# Substitutions in a minibinder against Gar1

The target is the H/ACA RNA-protein complex protein Gar1 from unclassified Candidatus Bathyarchaeota.

Target sequence: MKRLQRVGHVLHLSSNRNLIVRAEGRLPKIGWKAVDENLKVVGEIFDIIGPVSSPYISIRPKTQNIESFVGKPVYVIVPSHEREKRKR

Starting binder sequence: DEEVPEEEKEPVTSPRFRRIMPRVMDDFASAMELVETNRRKDLIEARRIFIRAFRKMRKFKGKHADNVVAELQEQIDEAEELLAAQ

Computed backbone of the complex, before any changes:
């Protein structure tokens, strides 16, 4: 089971300068660490918003130059406890 | 540490890069979880894992590989700083 899970691409920044991503698959949990395609830490999952049929992920950034992530993929680190639950 | 001769490096477009990158990502995630505990044993293991991932990625050339190698070096340096602060 993969320890990094793709979330989607960054669509834009929110008014409070979080990264907004349309979820492409399994939803991450609040607080999970987010990284880019180069394994650079981007931030952490802050909130899951929007309709159930089309959820969006808000990421609180922990790096500078956050505009550069627009259009790029983002991944989350799946904690080992969560991965153990998925192995059933 | 060890330098791979440039002529022996594979491009990031190679099929081997596609096979190796997921394993480097798994190593990275495992090491990051260990760093979070801030325990000496876990920091030592995290450093070992980051170095293993670094060595796998150094066999490739291209912007993506270079960027990942740079980020892994940063993580190795951070683990060493945390260990020194123990």
């Amino acid at each position: 089971m993969k320890r990094l899970q793709r979330v989607g691409h960054v669509l834009h920044l929110s008014s409070n300068r979080n990264l907004i991503v349309r979820a492409e698959g399994r939803l991450p949990k609040i607080g999970w660490k987010a990284v880019d395609e180069n394994l650079k830490v981007v931030g952490e999952i802050f909130d899951i918003i929007g309709p159930v049929s089309s959820p969006y992920i808000s990421i609180r950034p922990k790096t500078q130059n956050i505009e550069s992530f627009v259009g790029k993929p983002v991944y989350v680190i799946v904690p080992s406890h969560e991965r153990e639950k998925r192995k059933r | 540490d060890e330098e791979v001769p440039e002529e022996e490096k594979e491009p990031v477009t190679s099929p081997r890069f596609r096979r190796i990158m997921p394993r480097v990502m798994d190593d990275f995630a495992s090491a990051m979880e260990l760093v979070e505990t801030n325990r000496r044993k876990d920091l030592i293991e995290a450093r070992r894992i980051f170095i293993r991932a670094f060595r796998k990625m150094r066999k490739f050339k291209g912007k993506h590989a270079d960027n990942v190698v740079a980020e892994l070096q940063e993580q190795i340096d951070e683990a060493e700083e945390l260990l020194a602060a123990q």

All structures and changes in binding here come from prediction, not measurement.

## Histidine 64 to arginine

Q: What happens when histidine 64, in the binder's third helix, changes to arginine?

A: The model finds this mutant about as likely to bind, so the parent sequence, meaning the best design so far, keeps His64. Both residues hydrogen-bond to the backbone of Glu37 in a target loop. Arginine also rests against Glu37, with no evident benefit.

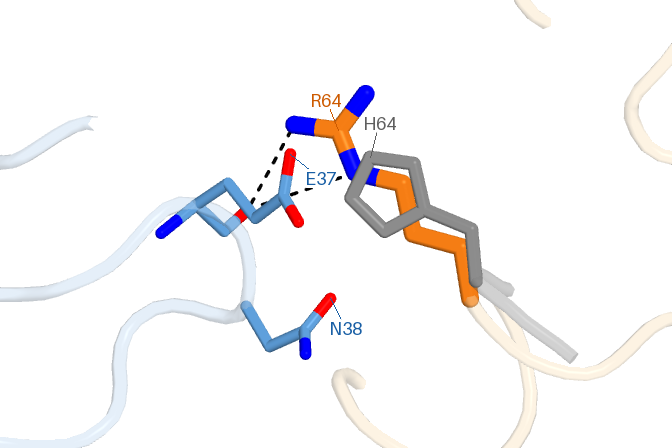
Histidine 64 (gray) to arginine (orange), with the target's Glu37 and Asn38 in blue. In every panel, a dashed line is a polar contact in that particular model; the text counts only contacts that most of the models share.

## Serine 30 to glutamate

Q: How does changing serine 30 to glutamate, in the first helix, affect the binder?

A: The substitution is expected to help, and Glu30 enters the parent sequence. Ser30 hydrogen-bonds to the target's Arg3, whereas glutamate lies against it. The binder's Glu33 also switches its salt bridge from Arg3 to the target's Arg83. An extra negative charge plausibly suits a patch carrying these arginines.

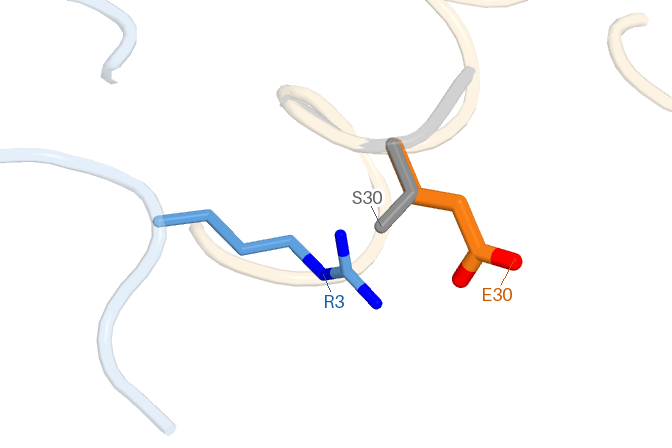
Serine 30 to glutamate, beside the target's Arg3.

## Aspartate 26 to tryptophan

Q: One helical turn earlier, what comes of changing aspartate 26 to tryptophan?

A: By the model, this mutant is less likely to bind than the parent sequence. Asp26 touches the target's Arg3 and hydrogen-bonds to its backbone. Tryptophan keeps the touch but loses the bond, probably because it has no side-chain oxygen to accept one. The binder's Ala29 also parts from the target's Ile77.

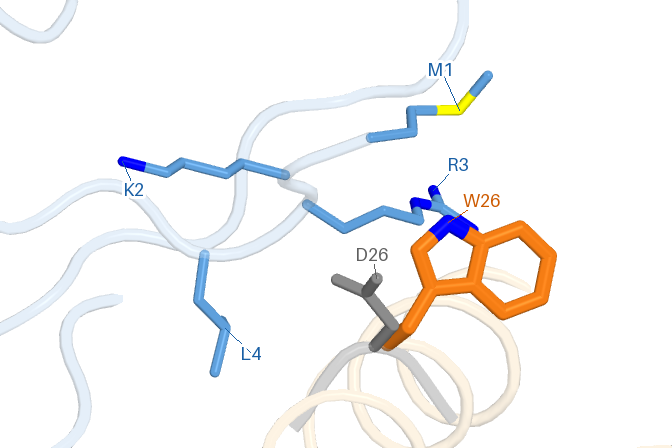
Aspartate 26 to tryptophan, with target residues Met1 through Leu4.

## Asparagine 67 to leucine

Q: Does changing asparagine 67 to leucine in the binder's third helix matter?

A: Little difference is expected, and Asn67 stays. Either side chain sits against the target's Asn38. The binder's His64 gains a hydrogen bond and packing with Asn38, but these bring no clear predicted advantage.

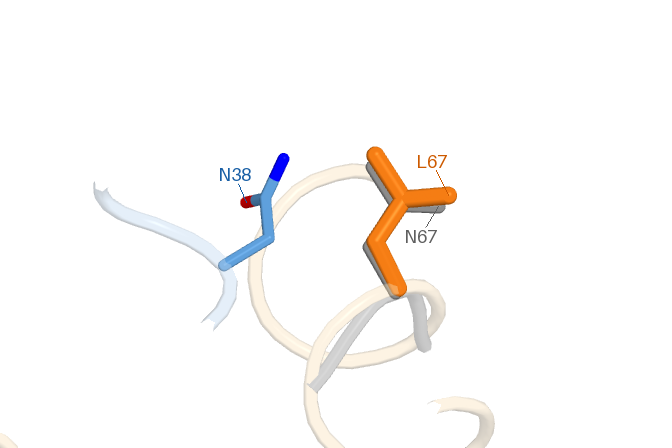
Asparagine 67 to leucine, next to the target's Asn38.

## Histidine 64 to glutamate

Q: What follows from changing the binder's histidine 64 to glutamate?

A: This is expected to hurt badly. The hydrogen bond to the backbone of the target's Glu37 disappears, and Glu64 finds no stable partner. The binder's Met21 also loses the target's Leu39, and its Glu33 loses the bridge to Arg83. Since histidine and arginine both work here, repulsion between Glu64 and Glu37 is a likely cause.

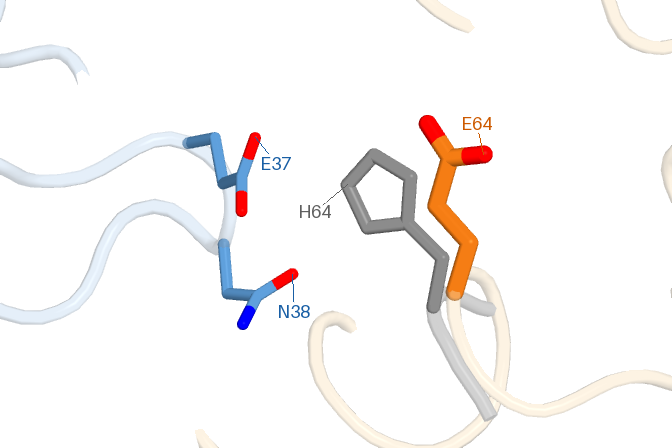
Histidine 64 to glutamate, with the target's Glu37 and Asn38.

## Asparagine 67 to tyrosine

Q: How does the binder fare on changing asparagine 67 to tyrosine?

A: The model makes it less likely to bind. Tyrosine lies against the target's Asn38, just as asparagine and leucine do, so the contacts do not explain the decline.

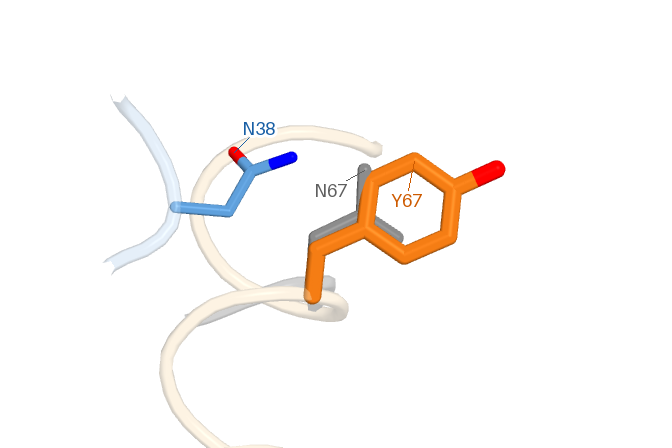
Asparagine 67 to tyrosine, alongside the target's Asn38.

## Phenylalanine 28 to leucine

Q: In the binder's first helix, what is the effect of changing phenylalanine 28 to leucine?

A: Binding becomes far less likely, according to the model. Phe28 nestles against the target's Val35 and Leu39, a hydrophobic patch spanning a strand and a loop. The mutant cannot be placed reliably on the target, so its contacts are unknown. Leucine is also hydrophobic, which suggests that the ring's size and shape matter.

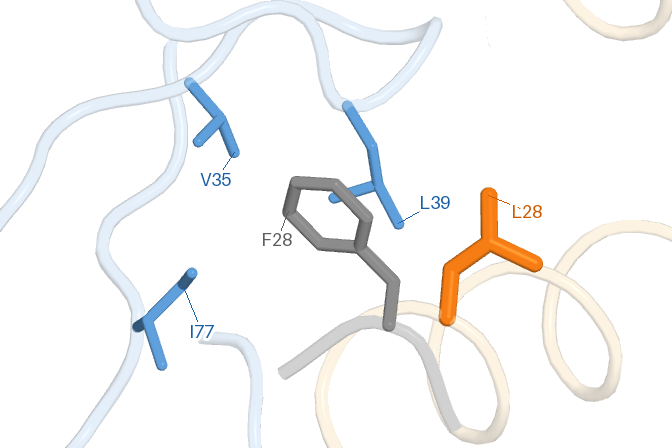
Phenylalanine 28 to leucine, with the target's Val35, Leu39 and Ile77.

## Methionine 25 to valine

Q: What does changing methionine 25 to valine, in the same helix, do?

A: It is expected to hurt. Met25 reaches the target's Leu4, Leu39 and Tyr75, while valine reaches only Leu4. Nearby, the binder's Asp26 loses its hydrogen bond to the target's Arg3, and Phe28 trades the target's Val35 for Ile77. A short, branched side chain seems unable to span this surface.

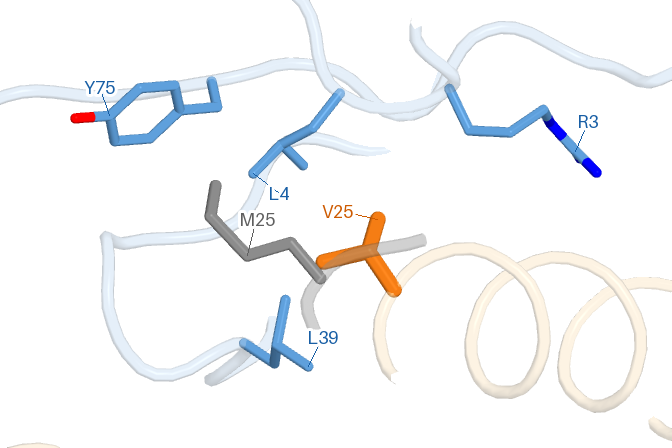
Methionine 25 to valine, among the target's Arg3, Leu4, Leu39 and Tyr75.

## Aspartate 26 to phenylalanine

Q: What is predicted for changing the binder's aspartate 26 to phenylalanine?

A: The mutant comes out less likely to bind in the model. The ring leans on the target's Arg3 but cannot replace aspartate's hydrogen bond to the backbone, which may account for the decline. The binder's Glu30 also loses touch with Arg3, and Glu33 no longer pairs with the target's Arg83.

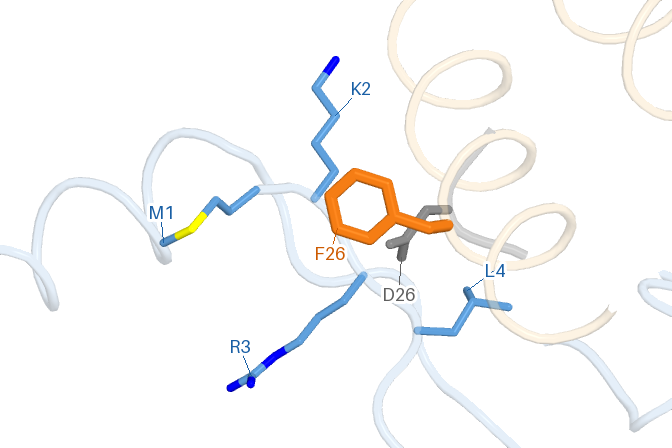
Aspartate 26 to phenylalanine, near target residues Met1 through Leu4.

## Aspartate 26 to valine

Q: And what if the substitution is aspartate 26 to valine?

A: Valine is expected to hurt greatly. It touches the target's Met1 and Arg3, but the hydrogen bond to the Arg3 backbone is gone. The binder's Phe28 also comes away from the target's Val35. That loss, or valine's poor fit to helices, might explain why the penalty exceeds that of the aromatic residues.

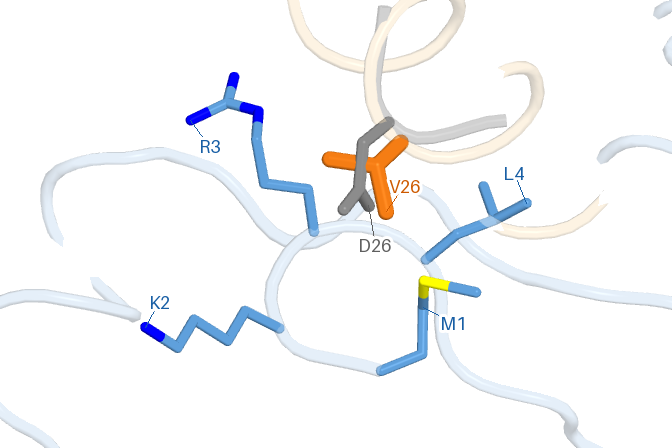
Aspartate 26 to valine, with the target's Met1, Lys2, Arg3 and Leu4.

## Methionine 25 to arginine

Q: How does the binder respond to changing methionine 25 to arginine?

A: By the model, it is much less likely to bind. Arginine keeps the target's Leu4 but gives up Leu39 and Tyr75, while the binder's Ala29 separates from the target's Leu4 and Ile77. Length alone is apparently insufficient, as a charged tip is probably costly on this largely nonpolar surface.

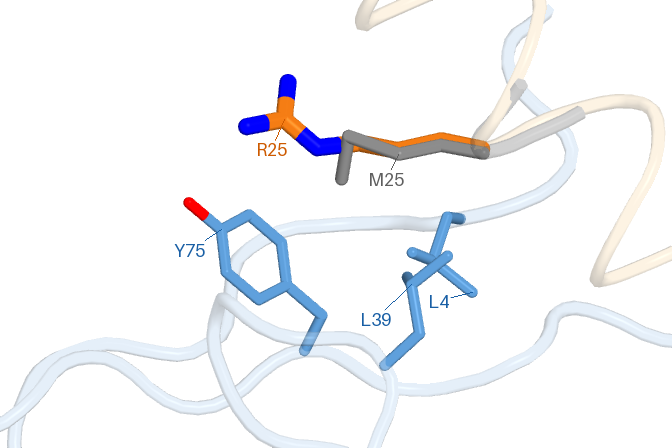
Methionine 25 to arginine, with the target's Leu4, Leu39 and Tyr75.

## Glutamate 71 to asparagine

Q: In the binder's third helix, what results from changing glutamate 71 to asparagine?

A: The model rates this mutant more likely to bind, and it becomes the parent sequence, carrying Glu30 and Asn71. Asparagine preserves glutamate's packing against the target's Leu39 and Lys40 and adds a hydrogen bond to the backbone of Asn38. Its amide can donate such a bond, unlike a carboxylate, which may explain the gain. Across the interface, the binder's Met25 and Asp26 now touch the target's Met1, and Asp26 also bonds to the backbone of Lys2.

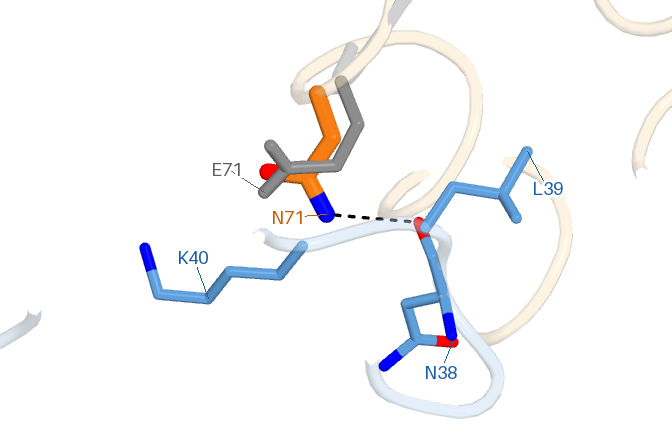
Glutamate 71 to asparagine, beside the target's Asn38, Leu39 and Lys40.

## Aspartate 26 to phenylalanine, with Asn71 present

Q: What does changing aspartate 26 to phenylalanine do in this parent sequence?

A: Once again it is expected to hurt. Asp26 now hydrogen-bonds to the backbone of the target's Lys2 and Arg3, whereas phenylalanine merely rests on Arg3. The binder's Met25 loses the target's Met1, Leu39 and Tyr75. A new salt bridge from the binder's Glu74 to the target's Lys40 apparently cannot compensate.

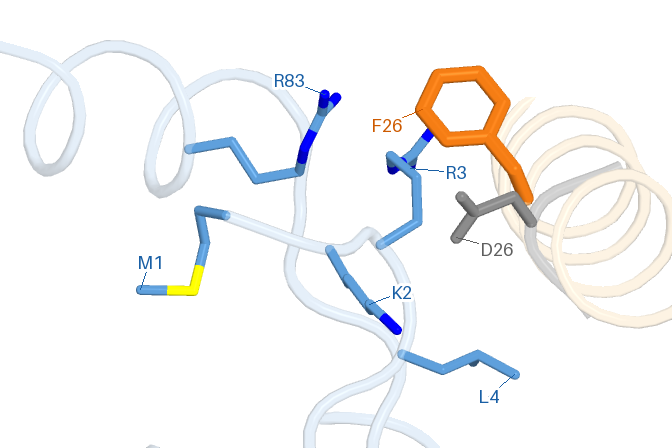
Aspartate 26 to phenylalanine, with target residues Met1 through Leu4 and Arg83.

## Aspartate 26 to glutamine

Q: Where does changing aspartate 26 to glutamine leave the binder?

A: It is less likely to bind, by the model. Glutamine retains the hydrogen bond to the target's Arg3 backbone but loses the contacts with Met1 and Lys2. The binder's Met25 loses Met1 too. The Arg3 bond alone thus seems insufficient, and aspartate's shorter reach or negative charge may also count.

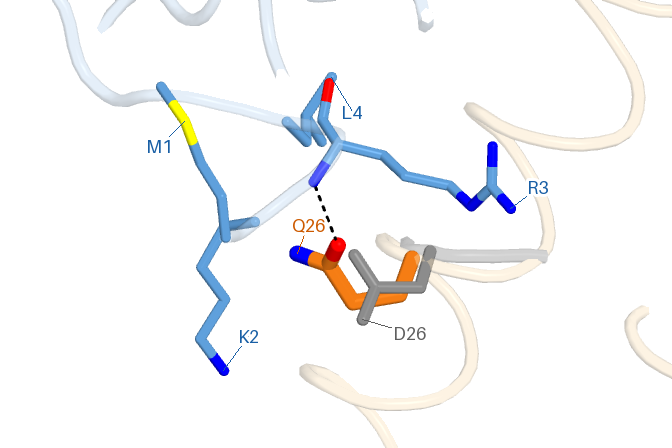
Aspartate 26 to glutamine, alongside target residues Met1 through Leu4.

## Aspartate 26 to histidine

Q: How does changing aspartate 26 to histidine compare with the parent sequence?

A: This substitution is also expected to hurt. Histidine lies against the target's Arg3 without aspartate's bonds to the Lys2 and Arg3 backbone, and the binder's Met25 again leaves the target's Met1. The ring can form hydrogen bonds, but its geometry presumably does not suit this site.

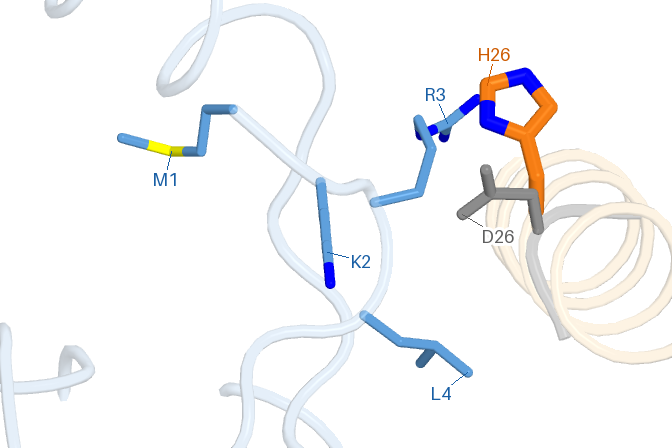
Aspartate 26 to histidine, near the target's Met1, Lys2, Arg3 and Leu4.

## Phenylalanine 28 to tryptophan

Q: What happens on changing the binder's phenylalanine 28 to tryptophan?

A: The model makes binding far less likely, so Phe28 stays. The binder settles into a different pose, with tryptophan against the target's Leu4 and Leu39 instead of Val35 and Leu39. With leucine also faring poorly, the site appears closely matched to phenylalanine.

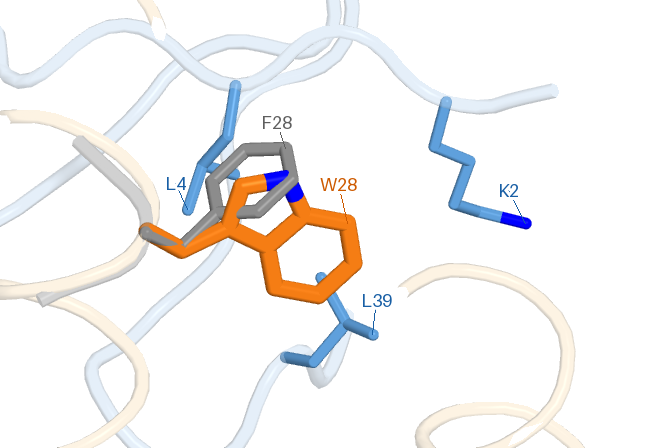
Phenylalanine 28 to tryptophan, with the old binder laid onto the new pose and the target's Lys2, Leu4 and Leu39 drawn.

## The best design and what Gar1 wants

The best design carries serine 30 to glutamate and glutamate 71 to asparagine. By the model, it is far more likely to bind than the start, and its interface is predicted with confidence.

Final binder sequence: DEEVPEEEKEPVTSPRFRRIMPRVMDDFAEAMELVETNRRKDLIEARRIFIRAFRKMRKFKGKHADNVVANLQEQIDEAEELLAAQ

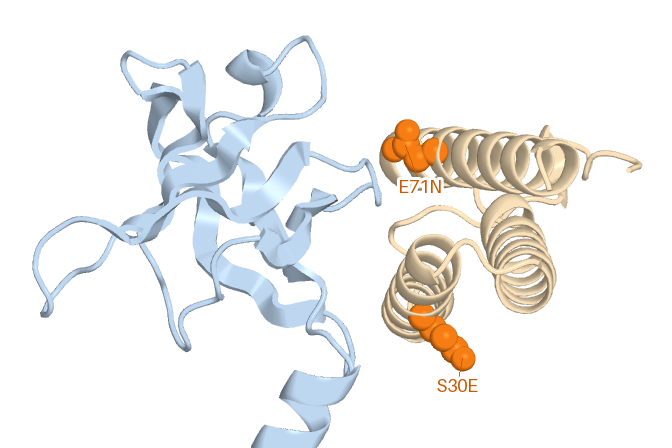
The final complex, with the target pale blue, the binder pale orange, and Glu30 and Asn71 as orange spheres.

The predictions favor a hydrophobic center on the binder's first helix. Position 25 suits a long, nonpolar methionine reaching the target's Leu4, Leu39 and Tyr75, and position 28 suits phenylalanine against Val35 and Leu39. The binder's Met21, Ala29 and Met32 extend this face, though no mutant tests them.

Beside that center, they favor acidic residues: aspartate at 26 to hold the target's Lys2 and Arg3 backbone, and glutamate at 30 next to Arg3. In the final design, the binder's untested Glu33 forms salt bridges with the target's Arg3 and Arg83, as its Glu36 does with Lys33.

On the third helix, they favor hydrogen-bond donors facing the target's loop backbone: histidine or arginine at 64 for Glu37, and asparagine at 71 for Asn38. Position 67 accepts asparagine or leucine.

The predictions argue against valine or arginine at 25, any tested replacement for Asp26, leucine or tryptophan at 28, glutamate at 64 and tyrosine at 67.